How does a small helical protein hold on to a surface that mixes aromatic rings, positive charges and small polar groups? The rings call for nonpolar cover, while charged and polar groups need partners to replace any water they give up. That is the problem posed by our target, a PD(D/E)XK endonuclease domain-containing protein from Persicobacter diffluens.

Here is the target sequence, which may be one domain of the protein: MLFTQCINHKGLVGLAASWLKRRKPSNQISCTEVFTELVTINNTGEIPDVIGFNYWTSVVVEVKTSRADFLRDRKKPFRQEPIKGMGEFRYYCVPKGLVKKDELPNSWGLLEYDSGKLVCSLLPERMKSNAVEERIFLLSALRRLKK

And here is our starting minibinder, 86 residues long: SSELVEELIDLIKNALDPKNPHGADLLILFVELNKDKIKELSEEDKQEVKKEFEIYVDPIEKSDEDVTDPEDIFLHSYDYFVYLIQ

Structure prediction before any mutation:
């Protein structure tokens, strides 16, 4: 096994954040502002691994490096009621082969890590998101940047 | 005749004009406000607007210089338009 094929959660979070910010084909959604693992007080308890925003939408990327964690994430309340969740576009980001496309919640996309890069193997569909929680998130992020 | 197409083309042509300092902001707002009508454009009209966008997008993408804030907004307007017409 090559060292570059072993990636942990923090490494995948970094790659996903870079991937969101990078200019890409329009259906993969590029973001202007990207936040990683920012803990905020909110009404749902959602703490996105990566969340990005642009001028017209929001994108959440959930990073999972084990099948057990993926299966547990699927059961969270804000996954069971998608309108409670953040992100109008949503991806799971996993090492290649960890998750099959047909296991994803409806409208979620899939990013797969392989050989040092992320590949979008399933495109998301636009969802209605919890805009109130996104506003709370952005306000908290702004206050932390200002100190 | 499509008044939407004419307005889109006019906004695109003026979006990065230095005399129009909020032009790119107006363009992305117009795309958002008219997103449902943009989805309903004929394929011919979609390609006409896309071609107009690309006149300005292509030089920005080929440049070695950092993208300015108005150019960034313009590129995101183009990407949103392309998303809507797919």
């Amino acid at each position: 096994m090559l060292f570059t094929q072993c990636i942990n959660h923090k490494g995948l979070v970094g790659l996903a954040a870079s991937w969101l910010k990078r200019r890409k084909p329009s259906n993969q959604i590029s973001c202007t502002e990207v936040f990683t693992e920012l803990v905020t007080i909110n009404n749902t308890g959602e703490i996105p691994d990566v969340i990005g925003f642009n001028y017209w939408t929001s994108v959440v990327v959930e990073v999972k490096t084990s099948r057990a964690d993926f299966l547990r994430d699927r059961k969270k309340p804000f996954r069971q009621e998608p309108i409670k969740g953040m992100g109008e576009f949503r991806y799971y980001c996993v090492p290649k082969g960890l998750v099959k496309k047909d296991e994803l919640p409806n409208s979620w996309g899939l990013l797969e890590y392989d050989s040092g890069k992320l590949v979008c193997s399933l495109l998301p569909e636009r969802m209605k998101s919890n805009a109130v929680e996104e506003r709370i998130f952005l306000l908290s992020a702004l206050r932390r940047l200002k100190k | 005749s499509s008044e939407l197409v004419e307005e889109l083309i006019d906004l695109i042509k003026n979006a990065l004009d230095p005399k129009n300092p909020h032009g790119a902001d107006l363009l992305i707002l117009f795309v958002e406000l008219n997103k449902d009508k943009i989805k309903e454009l004929s394929e011919e009209d979609k390609q006409e607007v896309k071609k107009e966008f690309e006149i300005y997008v292509d030089p920005i993408e080929k440049s070695d210089e950092d993208v300015t804030d108005p150019e960034d907004i313009f590129l995101h307007s183009y990407d949103y338009f392309v998303y809507l017409i797919q």

Every structure and every change in binding comes from prediction, not from measurement.

At the start, the binder mainly presents its fourth helix. Its Asp72, Ile73 and His76 meet target Tyr55, as does Ile28 from helix 2. Its Tyr80 and Tyr83 lie against target Trp56, and its Glu61 and Asp79 pair with target Arg23. Each step swaps binder residues in the current lead, the best design so far, and is judged against it.

## Step 1: H76N, D79T, V82N

We begin with H76N, D79T and V82N, all in helix 4, and predicted affinity is lower. Binder His76 had rested against target Ser30, Thr32 and Tyr55, while Asp79 and Val82 met target Ser26. The variant cannot be placed reliably, but threonine lacks the charge for Asp79's salt bridge to target Arg23, which may contribute.

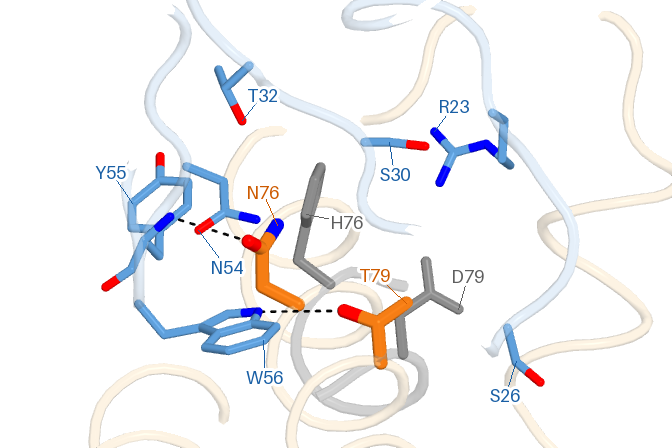
H76N and D79T near target Arg23, Thr32 and Tyr55, with old side chains gray, new ones orange and target residues blue. Each close-up shows one of several predicted models, with close polar atoms joined by dashes; the discussion ignores those that don't recur across predictions.

## Step 2: I28L, V57E, Y80F, Y83M

Together, I28L, V57E, Y80F and Y83M are predicted to be strongly deleterious. No dependable binding geometry emerges, so we reason from what is removed. Binder Tyr80 loses the hydroxyl suited to its hydrogen bond with target Arg126, and position 83 loses the ring that lay against target Trp56 and Phe89. Either loss could matter.

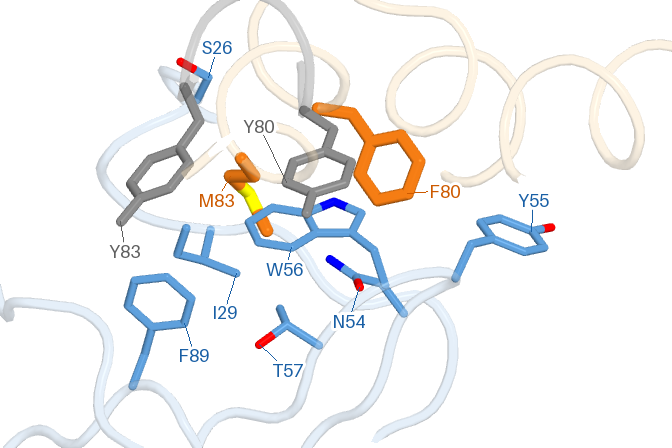
Y83M and Y80F, overlaid on the lead's pose, near target Trp56 and Phe89.

## Step 3: K35W, I73F, Y78D, V82H

The swaps K35W, I73F, Y78D and V82H are predicted to destabilize the complex greatly. Binder Lys35 sat near the like charge of target Arg126, but any relief from removing it is outweighed. Larger rings at binder positions 73 and 82 might crowd target Tyr55 and Ser26, although the variant's placement is too uncertain to tell.

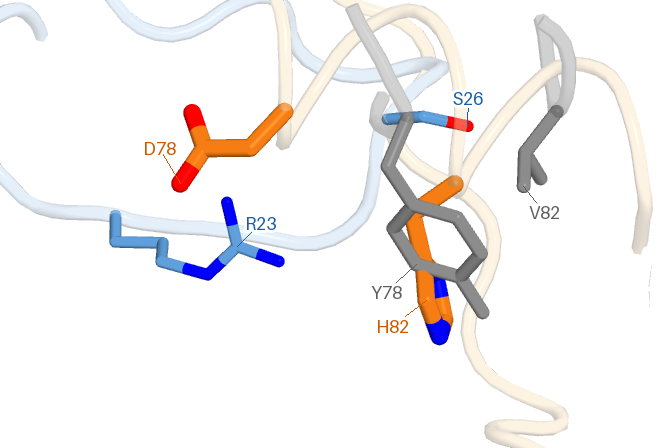
Y78D and V82H, superimposed on the lead's pose, beside target Arg23 and Ser26.

## Step 4: E61K, L75V, H76Q, D79A

With E61K, L75V, H76Q and D79A, predicted affinity is far lower. Consider target Arg23: it had salt bridges from binder Glu61 and Asp79, and nonpolar contact from Leu75. Now the acids are gone, one replaced by a positive charge, and the leucine is shortened. The new contacts are unresolved, but lost charge pairing is a plausible cause.

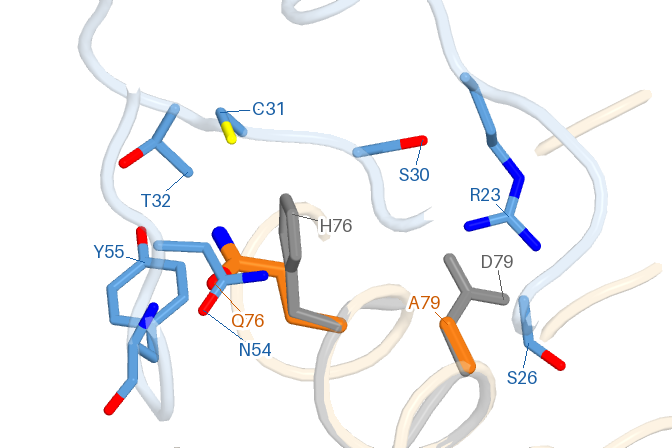
H76Q and D79A, laid onto the lead's pose, near target Arg23, Thr32 and Tyr55.

## Step 5: K19S, D72Q, Y78F, Y80F

Next come K19S, D72Q, Y78F and Y80F, a set predicted to be severely deleterious. These look like mild swaps, yet binder Asp72 and Tyr80 had hydrogen-bonded to target Tyr55 and Arg126, respectively. Those polar links may be important, though we have no trustworthy structure of the variant to check.

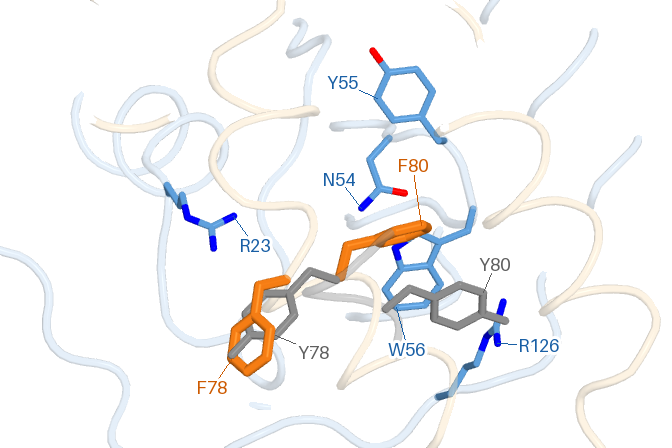
Y80F and Y78F, overlaid on the lead's pose, with target Arg23, Trp56 and Arg126.

## Step 6: Y78H, Y83N

The pair Y78H and Y83N is predicted to destabilize the complex sharply. Binder Tyr78 only grazed target Arg23, whereas Tyr83 leaned on target Trp56 and Phe89. A small, polar asparagine is poorly suited to covering those rings, so Y83N is the likelier cause, though the variant finds no clear binding position.

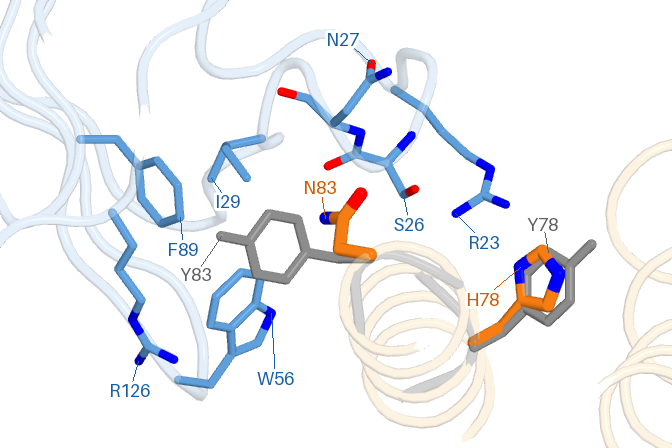
Y83N and Y78H, superimposed on the lead's pose, near target Arg23, Trp56 and Phe89.

## Step 7: I28R, E61F, Y80W

Now take I28R, E61F and Y80W: predicted affinity is much lower. A charge arrives where binder Ile28 touched target Tyr55, an acid that paired with target Arg23 disappears, and a bulkier ring replaces binder Tyr80. Each could hurt, and without a reliable arrangement we cannot choose among them.

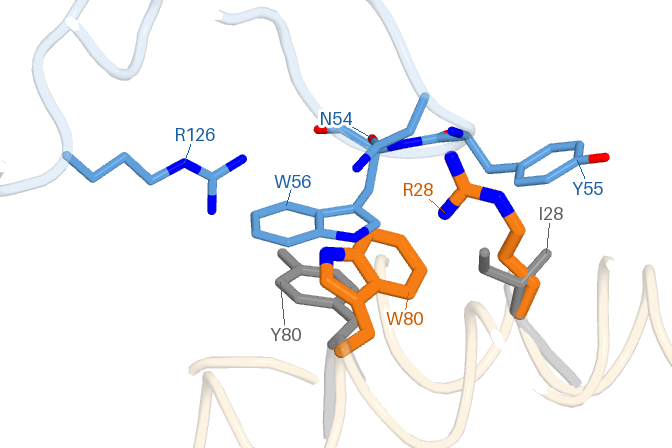
I28R and Y80W, laid onto the lead's pose, beside target Tyr55, Trp56 and Arg126.

## Step 8: N14E, D69E, H76S

The combination N14E, D69E and H76S is predicted to be beneficial. Binder Ser76 gives up histidine's contacts with target Ser30 and Thr32, stays against Tyr55, and gains a backbone hydrogen bond with Trp56. Binder Asp72 now settles against target Thr32, while Ile28 loses touch with target Tyr55.

A smaller residue at 76 may let the helix seat more comfortably. The swap is not isolated, however: binder Glu69 now brushes target Tyr55, though Glu14 makes no lasting contact. All three swaps enter the current lead.

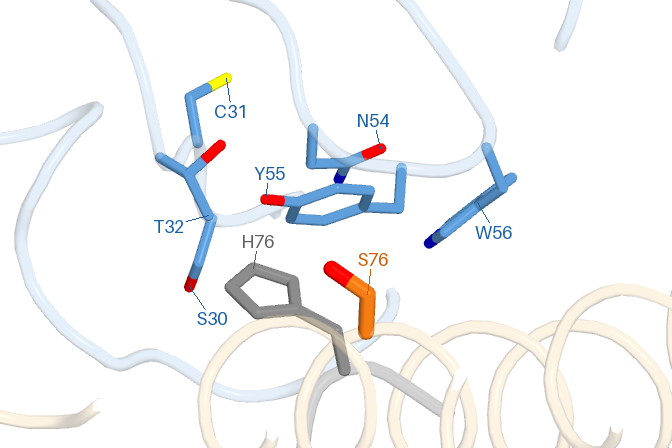
H76S among target Ser30, Thr32, Tyr55 and Trp56.

## Step 9: D25S, L26K

In helix 2, D25S and L26K are predicted to stabilize the complex. Neither position holds a contact with the target, before or after. Nearby binder Ile28 does return to target Tyr55, so the effect may be indirect, through the way helix 2 sits. We carry both swaps forward.

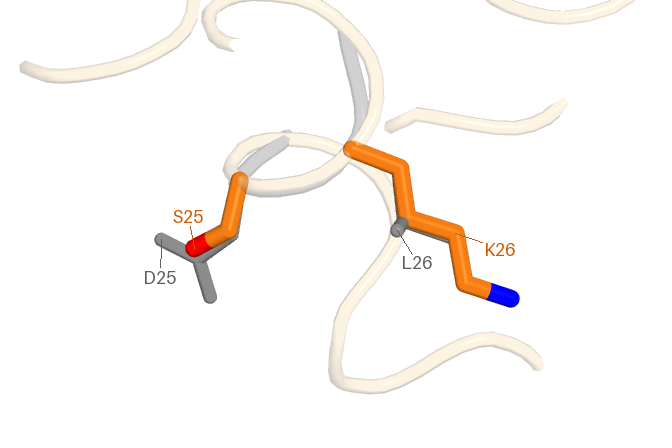
D25S and L26K, with no target residue close enough to draw.

## Step 10: E69Y, Y83L

With E69Y and Y83L, predicted affinity is lower. Binder Tyr69 makes fuller contact with target Tyr55, and Leu83 still reaches target Trp56 and Phe89, adding Asn27. But leucine misses target Arg126, which Tyr83 touches in the current lead. Binder Ser76 also loses the hydrogen bond it makes in that lead to the backbone of target Tyr55. These losses may outweigh the gains.

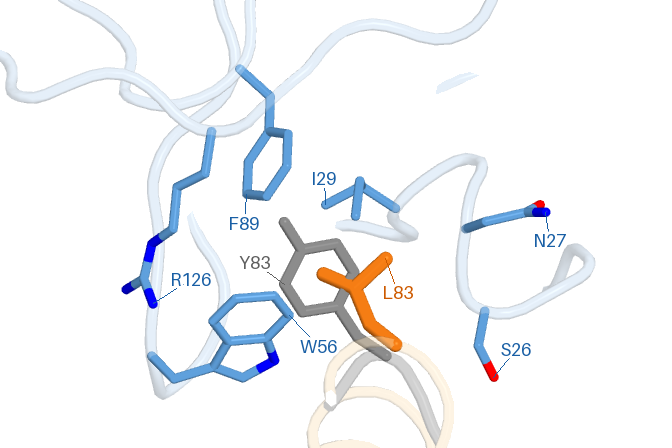
Y83L near target Asn27, Trp56, Phe89 and Arg126.

## Step 11: H22Y, V31I, Q47E

The swaps H22Y, V31I and Q47E are predicted to be roughly neutral. None of these positions engages the target consistently in either form. Binder Gln86 picks up a hydrogen bond to target Ser26 without evident benefit, and the current lead stays.

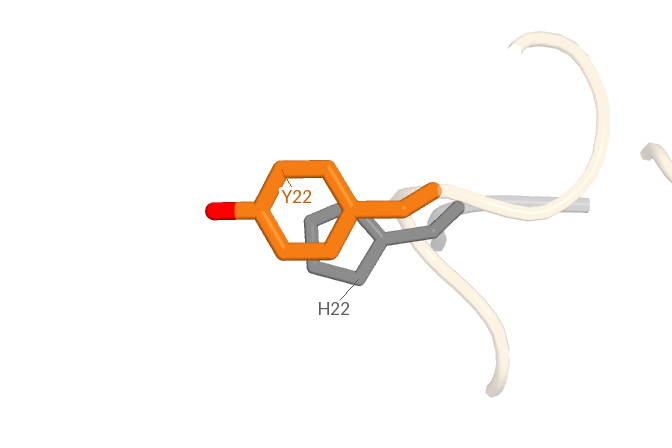
H22Y, with no target residue near enough to show.

## Step 12: K26L, P70D, I73K, S76H

Here K26L, P70D, I73K and S76H are predicted to be strongly deleterious. The restored binder His76 touches target Ser30, Cys31, Asn54 and Tyr55 and hydrogen-bonds to Thr32. Binder Asp72 gains hydrogen bonds too, so the contacts alone don't explain the result. Perhaps histidine fits less easily than serine, or Lys73 is a poorer neighbour for target Tyr55 than isoleucine. Positions 26 and 70 could also act indirectly.

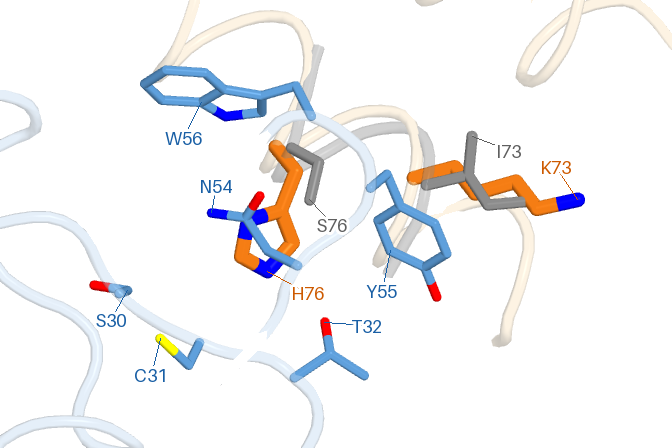
S76H and I73K beside target Thr32, Asn54 and Tyr55.

## Step 13: I28F, V67T, D79Q

We turn to I28F, V67T and D79Q, which are predicted to destabilize the complex. Binder Phe28 extends its reach to target Trp56, and Gln79 hydrogen-bonds to target Asn54 and the backbone of Gln28 and Ser30. Yet position 79 loses its salt bridge to target Arg23, and binder Tyr80 its hydrogen bond to target Arg126. The new contacts apparently don't repay those losses.

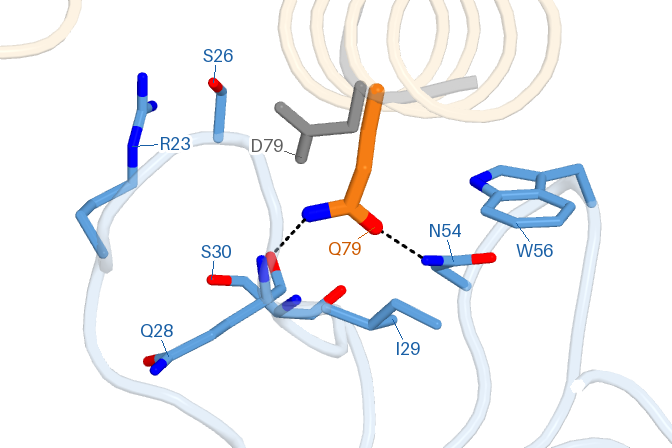
D79Q among target Arg23, Gln28, Ser30 and Asn54.

## Step 14: D66E, P70A

After D66E and P70A, predicted affinity is essentially unchanged. Binder position 66 lies in a loop and 70 early in helix 4. Neither has a persistent partner on the target, before or after, which fits the outcome. We keep the current lead.

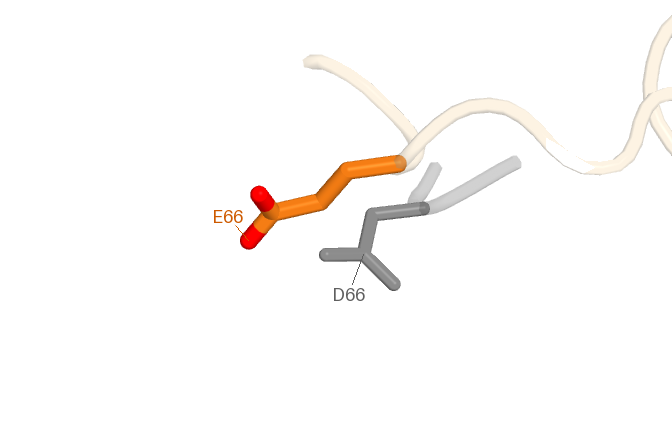
D66E, with no target residue within drawing range.

## Step 15: Y83Q, Q86S

Near the binder's C-terminus, Y83Q and Q86S are predicted to be highly deleterious. Gln83 still meets target Trp56 and Phe89 but no longer Arg126, and Ser86 drops the contact with target Asn27. Hydrogen bonds gained elsewhere don't compensate. As with leucine, simply reaching the target's rings may be no substitute for tyrosine's broad face.

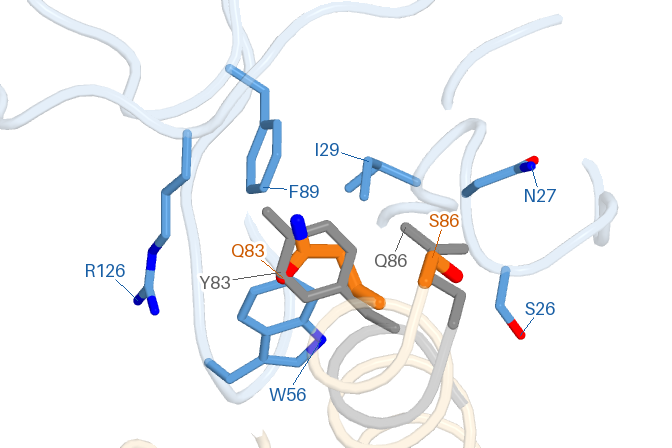
Y83Q and Q86S near target Asn27, Trp56 and Phe89.

## Step 16: D72V, I73Y, S76Q, Y80F

For D72V, I73Y, S76Q and Y80F, predicted affinity is far lower. Binder Tyr73 stays on target Tyr55, and Gln76 hydrogen-bonds to target Asn54 and Trp56. However, binder Val72 only skims target Thr32, and Phe80 keeps target Trp56 while losing Arg126 altogether. The missing hydroxyl and the added bulk at 73 and 76 are all reasonable suspects.

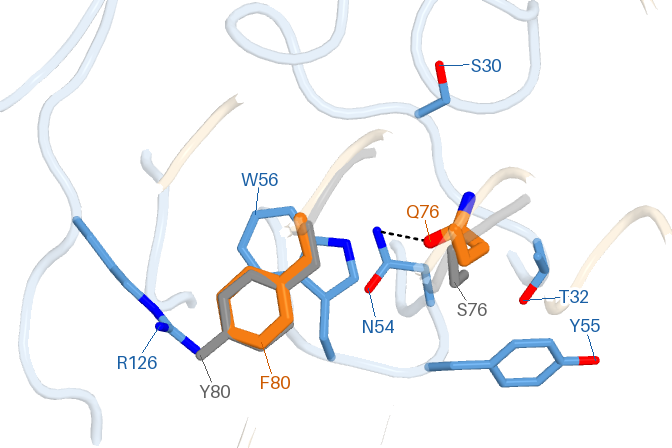
S76Q and Y80F beside target Asn54, Trp56 and Arg126.

## Step 17: E61R, I73T, L75H, Y83M

The set E61R, I73T, L75H and Y83M is predicted to destabilize the complex severely. Binder Glu61's attraction to target Arg23 probably becomes repulsion, while the side chains that covered target Tyr55, Arg23, Trp56 and Phe89 all change. No convincing bound arrangement is found, so this remains inference.

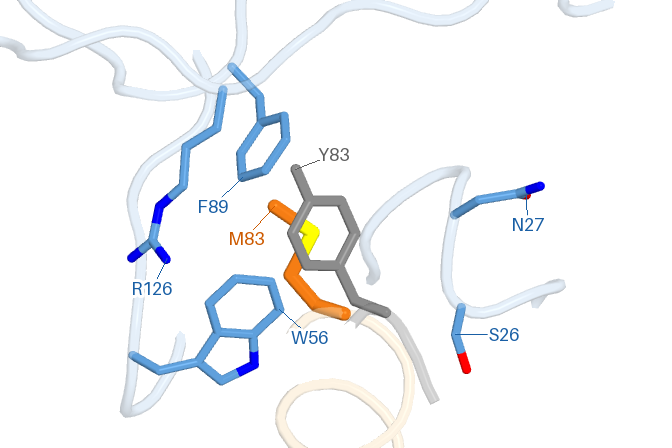
Y83M, overlaid on the lead's pose, near target Trp56 and Phe89.

## Step 18: V5A, H22Y, D66E, F74L

Together, V5A, H22Y, D66E and F74L are predicted to be beneficial. None makes sustained contact with the target, although binder Glu69 gains a hydrogen bond to target Tyr55. H22Y and D66E appeared earlier in neutral steps, which hints that V5A, F74L or the combination adjusts the binder's own packing. The contacts cannot settle this. All four swaps are kept.

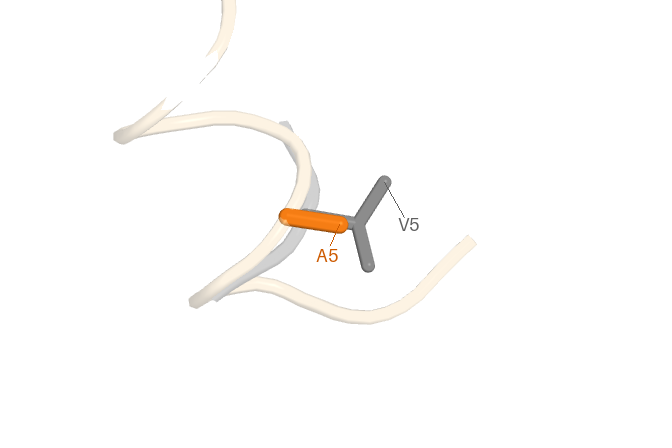
V5A, with no target residue close enough to appear.

## What this target asks of a binder

The design from step 18 is the best overall, with far higher predicted affinity than the start and a confidently modelled interface. It carries V5A, N14E, H22Y, D25S, L26K, D66E, D69E, F74L and H76S.

Here is its sequence: SSELAEELIDLIKEALDPKNPYGASKLILFVELNKDKIKELSEEDKQEVKKEFEIYVDPIEKSDEEVTEPEDILLSSYDYFVYLIQ

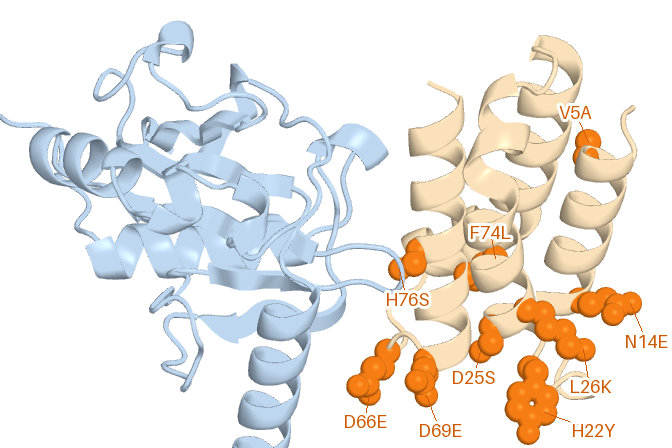
The whole final complex, with the target pale blue, the binder pale orange, and side chains that differ from the start as orange spheres.

So what do the predictions favor? First, tyrosines at binder positions 80 and 83. Both cover target Trp56, with Tyr83 extending to target Phe89 and Tyr80 hydrogen-bonding to target Arg126. Second, acids at binder positions 61 and 79 to pair with target Arg23, with Leu75 alongside. Every step that replaces one of these tyrosines or acids lowers predicted affinity, though always in company with other swaps.

Third, they favor a close fit around target Tyr55: nonpolar Ile28 and Ile73 against it, a small Ser76 bonded to its backbone, and Glu69 as a hydrogen-bond partner. On the flanks, binder Asp72 rests on target Thr32 and Val82 on target Ser26. Binder Lys35 remains near target Arg126, a possible repulsion never tested alone.

The predictions argue against removing or reversing the charges facing target Arg23, trading away the interface tyrosines, or enlarging position 76, even when new contacts appear. They also reward attention to positions outside the interface, where swaps may help the binder present the side chains it already has.